Designing a minibinder against a Microbacterium winged helix protein

The site on this winged helix DNA-binding domain-containing protein from Microbacterium mixes aromatic and aliphatic side chains with several arginines and exposed backbone. A binder has to cover the greasy parts while finding partners for any polar groups it takes away from water. All structures and binding outcomes described here were computed, not measured.

Target sequence: MNGTTWLSGANADSPRVSPVHRVRLAPAAARLWRVVAPDGRVIGHLQALGDGPSVRWVAKRFHVASRAFRELGEFWSADDAVQSLLFAR

Starting binder, 72 residues in three helices: SGRLERAYTRFWRAVDRARALFARRPAPRRIERLGEKSYALAMLLVDGRATRRDIAAFERISELFVRAVEAQ

This is the structural model for those sequences.
Amino acid sequence: MNGTTWLSGANADSPRVSPVHRVRLAPAAARLWRVVAPDGRVIGHLQALGDGPSVRWVAKRFHVASRAFRELGEFWSADDAVQSLLFAR
Amino acid sequence: SGRLERAYTRFWRAVDRARALFARRPAPRRIERLGEKSYALAMLLVDGRATRRDIAAFERISELFVRAVEAQ
């Protein structure tokens, strides 16, 4: 049956983010989401650290020149984390 | 955008398609293997631990994975 991690898509419940950001959160791993632009491009990632009221959200943005994901910070809300991705240069 | 960024986007689109296609039946063995290799490399990229060789491998293997999924 489906024993591989990538195929199952099992994921924690997606956090809420404002629709004004015009992005979609798509599962990558259990506590990791892709932040996807309307054109389908993966802008970056959102990762949940911890659980419950102490959960923090890590945003990482893809940086084309260095060909790497760069951590933008840890945030107490997923919405702030997504916002950081959208306004990072 | 760069070659890696495009490969990364295509990879995840193919993952999403494969998850839908094989939700109720087993994936072909080749798709499982290519996906597993590509996914592991993608996680190295996410973690900032991918070497230049890892990036090149991801670009090659994810393309094979994408083609295999699209052929379904």

In the starting model, the binder's first helix ran from target F62 and R67, past V42, H45 and R34, to the helical W6 and L7. The second helix met target W6, A28 and L32, and the third reached W6 and R67. Each trial made one or more swaps in the binder and was compared with the incumbent, the best design up to that point.

Trial 1, Y8V in the first helix, was predicted to weaken binding. Binder Y8 had lain against target V42, H45 and F69 and hydrogen-bonded to H45, whereas valine reached only F69. Salt bridges appeared elsewhere, from binder D47 to target K60 and binder E59 to target R67, but apparently did not make up for the missing ring and its bond. Y8 stayed.

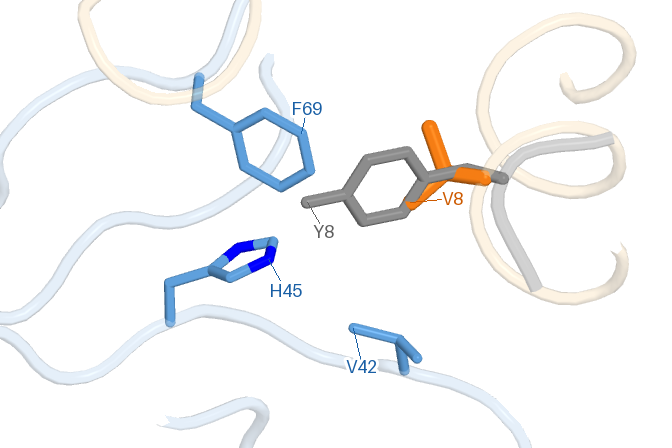
Binder Y8V beside target V42, H45 and F69, with the old side chain gray, the new one orange and target residues blue. The close-ups each come from a single predicted structure, whose polar contacts are dashed; the text counts only contacts that most of the models share.

Trial 2 combined R19A/Y39V/R52F, one swap in each helix, and predicted affinity was far lower. Binder R19 had hydrogen-bonded to the backbone of target W6, P27 and A28, binder Y39 had touched W6 and bonded to the A28 backbone, and binder R52 had sat near the like-charged target R67. The variant could not be placed reliably. Losing the backbone bonds is a plausible cause, though no single swap could be blamed.

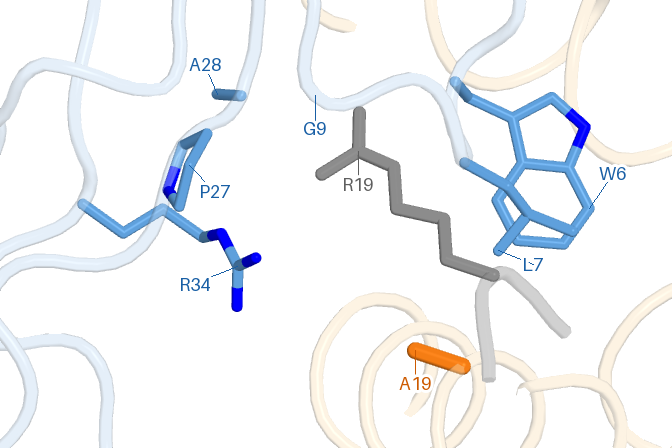
Binder R19A with target W6, L7, G9, P27, A28 and R34.

In trial 3, Y8R came out far behind in the prediction. Arginine lay along target F62 and F69 but gave up V42 and H45, and binder L4, E5 and T9 each lost a target contact. Length and hydrogen-bond donors seemed a poor substitute for the flat ring of tyrosine.

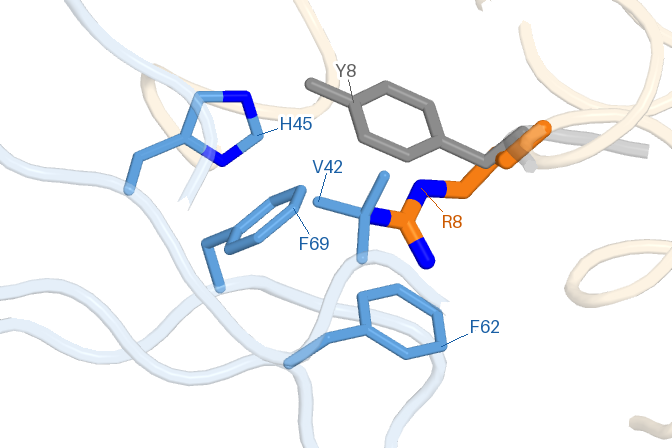
Binder Y8R with target V42, H45, F62 and F69.

Trial 4, I55D in the third helix, was disfavored by the calculation. The binder's isoleucine had rested against target R67, and aspartate formed a salt bridge with it instead. An exposed ion pair competes with water and may have been worth less than the nonpolar contact it replaced. The starting design remained the incumbent.

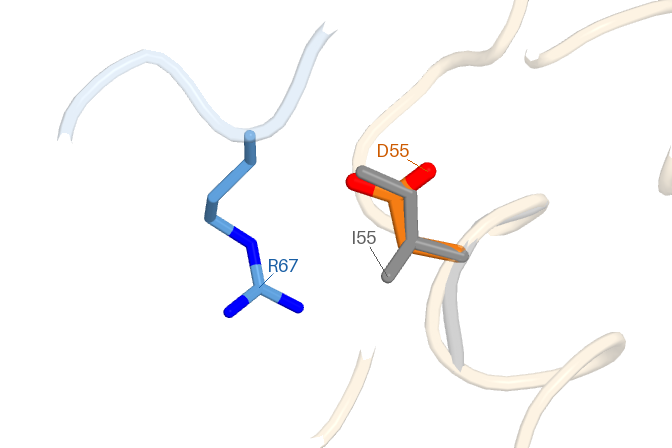
Binder I55D with target R67.

Trial 5, V46Y in the second helix, was predicted to strengthen binding. Tyrosine kept the valine's contacts with target L32 and H45 and its backbone hydrogen bond to K60, while also lying against Q47 and K60 and hydrogen-bonding to Q47. Elsewhere, binder W12 gained target V42 and binder E59 paired with target R67. The larger side chain probably covered strand surface that valine could not reach. This variant became the incumbent.

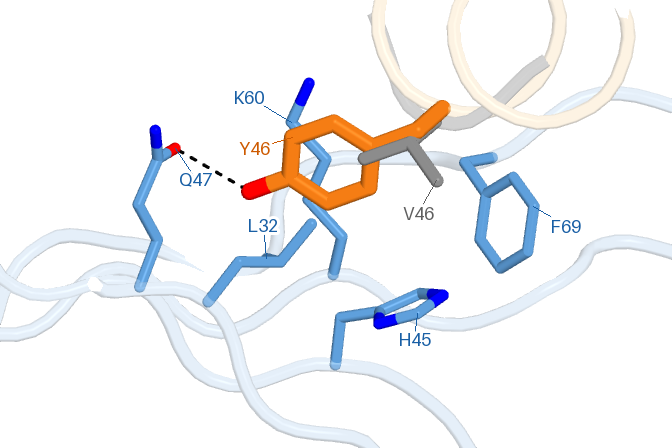
Binder V46Y with target L32, H45, Q47, K60 and F69.

For trial 6, D16E/A18T/M43K, predicted affinity fell sharply. In the first helix, E16 added target R24 to the existing salt bridge with R34, and T18 touched target L7 as well as W6. In the second, K43 found no lasting partner where methionine had met target L32. Binder Y46 also lost its bond to target Q47, among other losses. Putting a charge beside a leucine may have been costly, but the swaps were not separated.

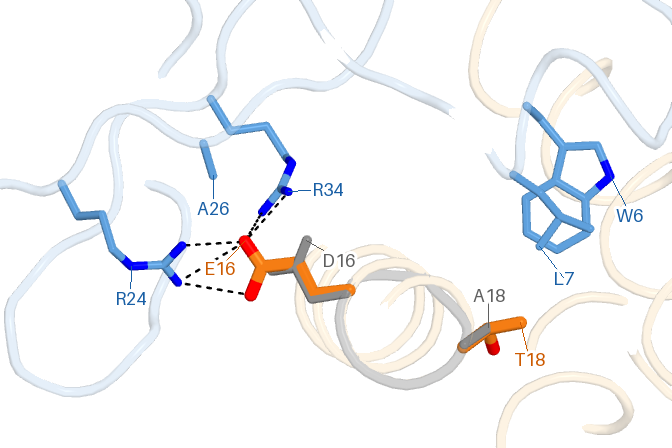
Binder D16E/A18T with target W6, L7, R24, A26 and R34.

Trial 7, L4I near the start of the first helix, came out behind in the prediction. Leucine had touched target F62 and R67, and its isomer kept only F62. The contacts that binder W12 and E59 had gained in trial 5 also disappeared. Branching closer to the backbone presumably gave the wrong reach here, and L4 was retained.

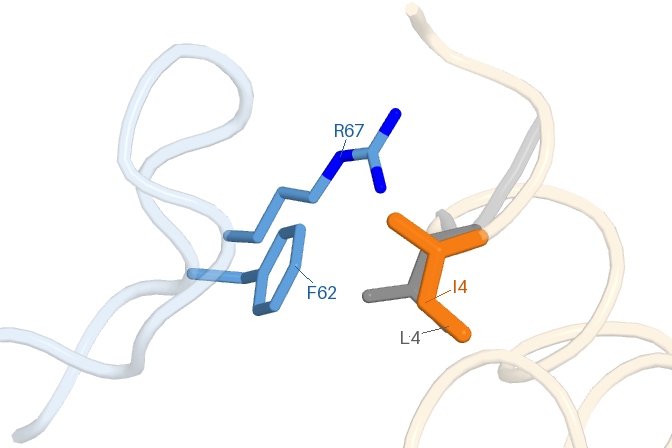
Binder L4I with target F62 and R67.

Trial 8, T9S in the first helix, was favored by the calculation. Serine made the same hydrogen bond as threonine, to the backbone of target V42, and binder E5 settled against target R41. Removing a methyl group may have eased the fit against this target loop, although the contacts explained little. S9 was carried forward alongside Y46.

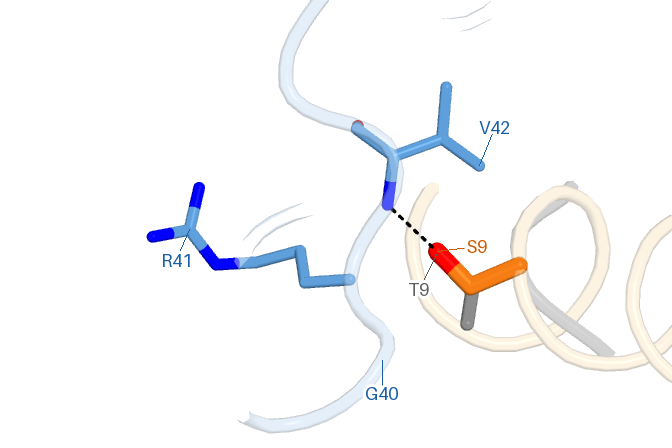
Binder T9S with target G40, R41 and V42.

Trial 9, E36K in the second helix, left predicted affinity about the same. Both side chains only grazed target W6, which may be why reversing the charge mattered so little. The incumbent stood.

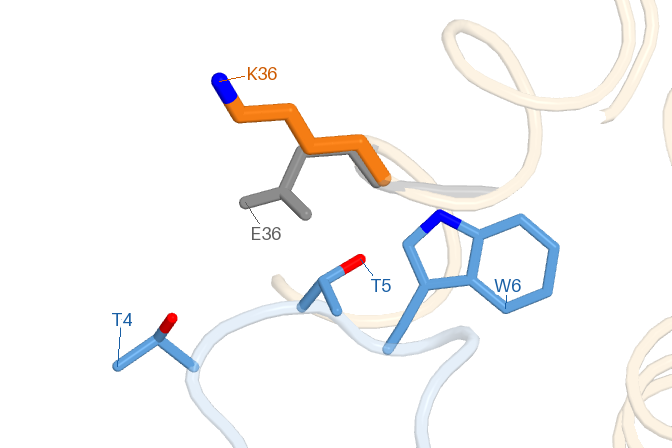
Binder E36K with target T4, T5 and W6.

Trial 10, E32Q in the same helix, came out level in the prediction. Glutamate had brushed target T4, W6 and L7, and glutamine made firmer contact with T4. Neither that contact nor the charge appeared to count for much, and the swap was not kept.

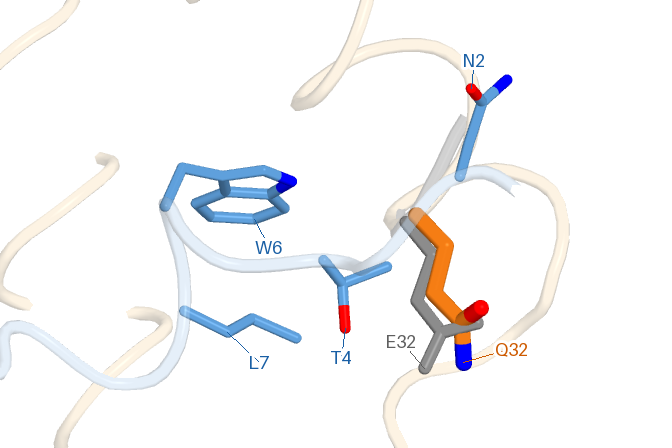
Binder E32Q with target N2, T4, W6 and L7.

Trial 11, Y8T/W12E/L45W, was strongly disfavored by the calculation. In the first helix, binder Y8 had covered target V42, H45 and F69, and binder W12 had covered A28, R34 and V42. Binder L45, in the second helix, had been only marginally in touch with target R67 and F69. No dependable complex emerged. Stripping both aromatic rings was a likely cause, though added bulk at position 45 could have contributed.

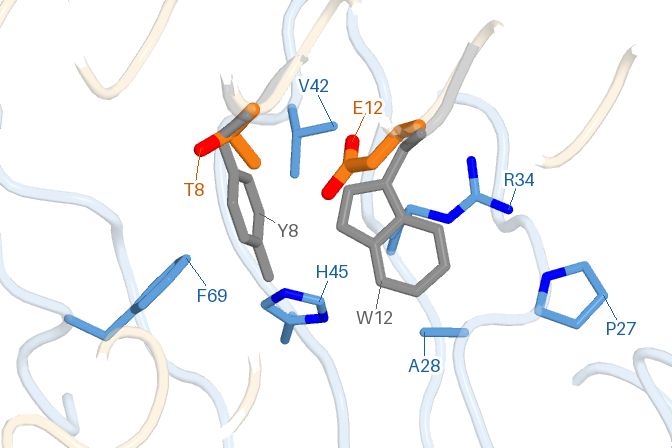
Binder W12E and Y8T, with the variant laid onto the earlier design's pose, beside target P27, A28, R34, V42, H45 and F69.

With G2R/F22N/E36R in trial 12, predicted affinity was higher. Binder R2, in the loop before the first helix, rested against target V64, which glycine had hardly reached. N22 in the first helix kept the phenylalanine's contact with target L7, and R36 in the second skimmed target G3 and W6. Binder I31 lost target W6. The V64 contact was the most visible gain, but no swap could be credited alone. All three entered the incumbent.

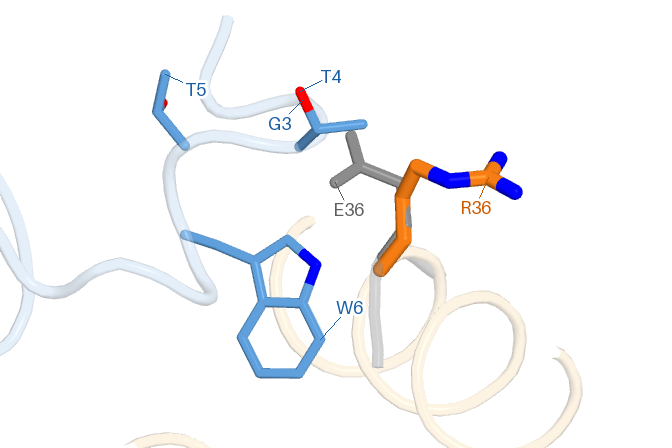
Binder E36R with target G3, T4, T5 and W6.

Trial 13, Y8Q/R19N/I55Y, was predicted to weaken binding greatly. It removed the binder's ring against target H45, shortened the side chain that had bonded to the backbone of target W6, P27 and A28, and enlarged the one beside target R67. The resulting pose was too uncertain to read. The amides probably lacked the surface of tyrosine and the reach of arginine, but their individual effects were unknown.

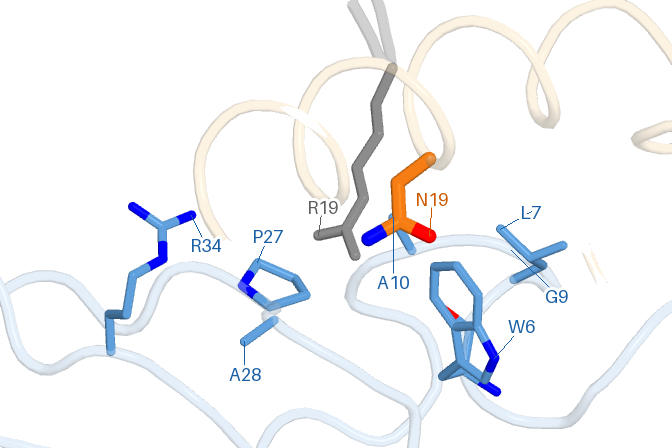
Binder R19N with target W6, L7, G9, A10, P27, A28 and R34.

In trial 14, W12F in the first helix came out far behind in the prediction. Phenylalanine still met target A28 and R34 but missed V42. Binder Y8 lost V42 too, and binder S9 lost its hydrogen bond to that residue's backbone. The larger indole ring thus seemed to support a whole cluster of contacts, and W12 stayed.

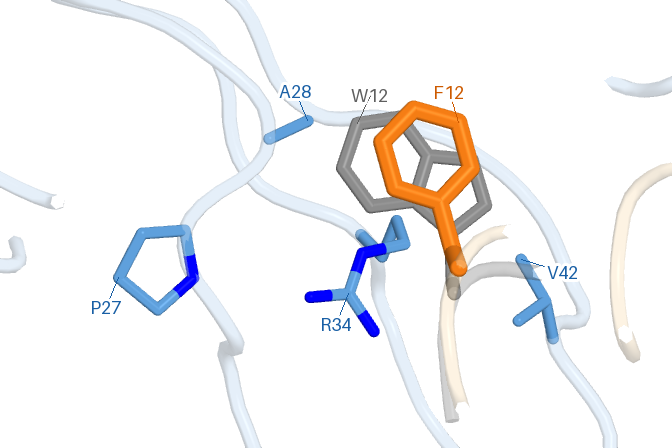
Binder W12F with target P27, A28, R34 and V42.

Trial 15, R13K/R19A/Y46H, gave much lower predicted affinity. In the first helix, K13 lost the arginine's faint contact with target G40, and A19 gave up the backbone hydrogen bonds and merely grazed target L7. Binder H46 bonded to target H45 but no longer reached Q47. New contacts from binder D16 to target R24 and binder E32 to target W6 did not rescue the variant. The losses at positions 19 and 46 were the likelier causes.

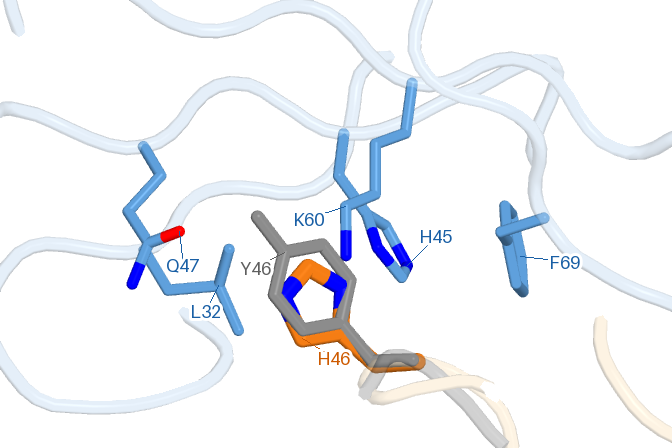
Binder Y46H with target L32, H45, Q47, K60 and F69.

The calculation heavily disfavored trial 16, Y8R/E32D/L45I. Binder R8 again lay along target F62 and F69 without V42 or H45, and binder S9 and W12 both lost target V42. In the second helix, D32 gained a hydrogen bond to target W6 and I45 met target F69. Since Y8R alone had fared similarly in trial 3, it was probably enough to explain the result.

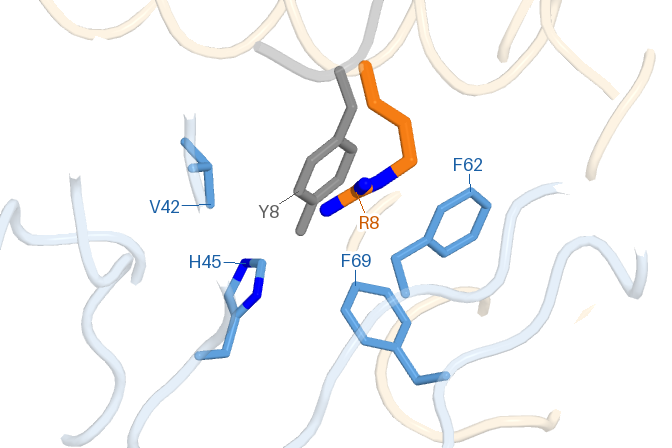
Binder Y8R with target V42, H45, F62 and F69.

Trial 17, R13F in the first helix, made no appreciable difference to predicted binding. Arginine had scarcely reached target G40, and phenylalanine made no persistent contact, suggesting that this position lay outside the working interface. Binder E5 formed a salt bridge with target R41, with no evident benefit. The incumbent was unchanged.

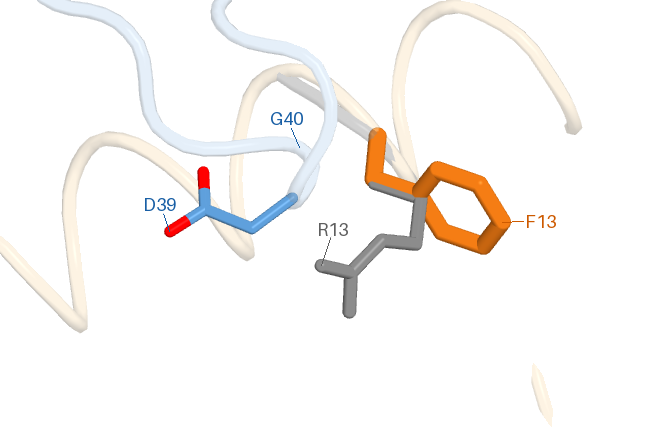
Binder R13F with target D39 and G40.

Trial 18, W12Y, was predicted to weaken binding substantially. Tyrosine kept target R34 but lost A28 and V42, while binder A27 picked up target L7. As with phenylalanine, a single ring seemed too small to span the surface that tryptophan had covered.

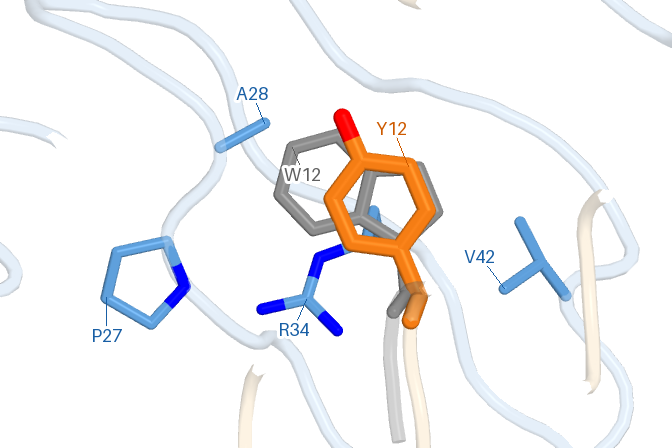
Binder W12Y with target P27, A28, R34 and V42.

The best design overall was the incumbent from trial 12, carrying G2R/T9S/F22N/E36R/V46Y. It came out far ahead of the start in the prediction, with a confidently modelled interface.

Final binder: SRRLERAYSRFWRAVDRARALNARRPAPRRIERLGRKSYALAMLLYDGRATRRDIAAFERISELFVRAVEAQ

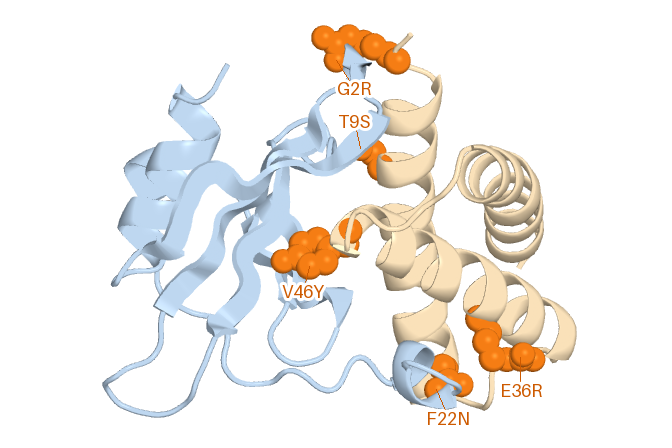
The whole final complex, with the target pale blue, the binder pale orange and the side chains that differ from the start as orange spheres.

For this target, the predictions favored large, precisely fitted aromatics on the binder: tyrosine at 8 against target V42, H45 and F69, tryptophan at 12 across A28, R34 and V42, and tyrosine at 46 reaching Q47 and K60. They preferred serine to threonine at binder position 9 beside the target V42 backbone, leucine to isoleucine at 4, and isoleucine to aspartate at 55 against target R67. Binder R19 and Y39, which bonded to target backbone, and M43, against target L32, looked worth keeping, although they were changed only in combinations. Binder R2, N22 and R36 were supported only as a set, and positions 13, 32 and 36 tolerated the single swaps tried. The calculations argued against replacing the ring at binder position 8, shrinking the one at 12, or trading a fitted nonpolar contact for a charge simply because the target offers an arginine nearby.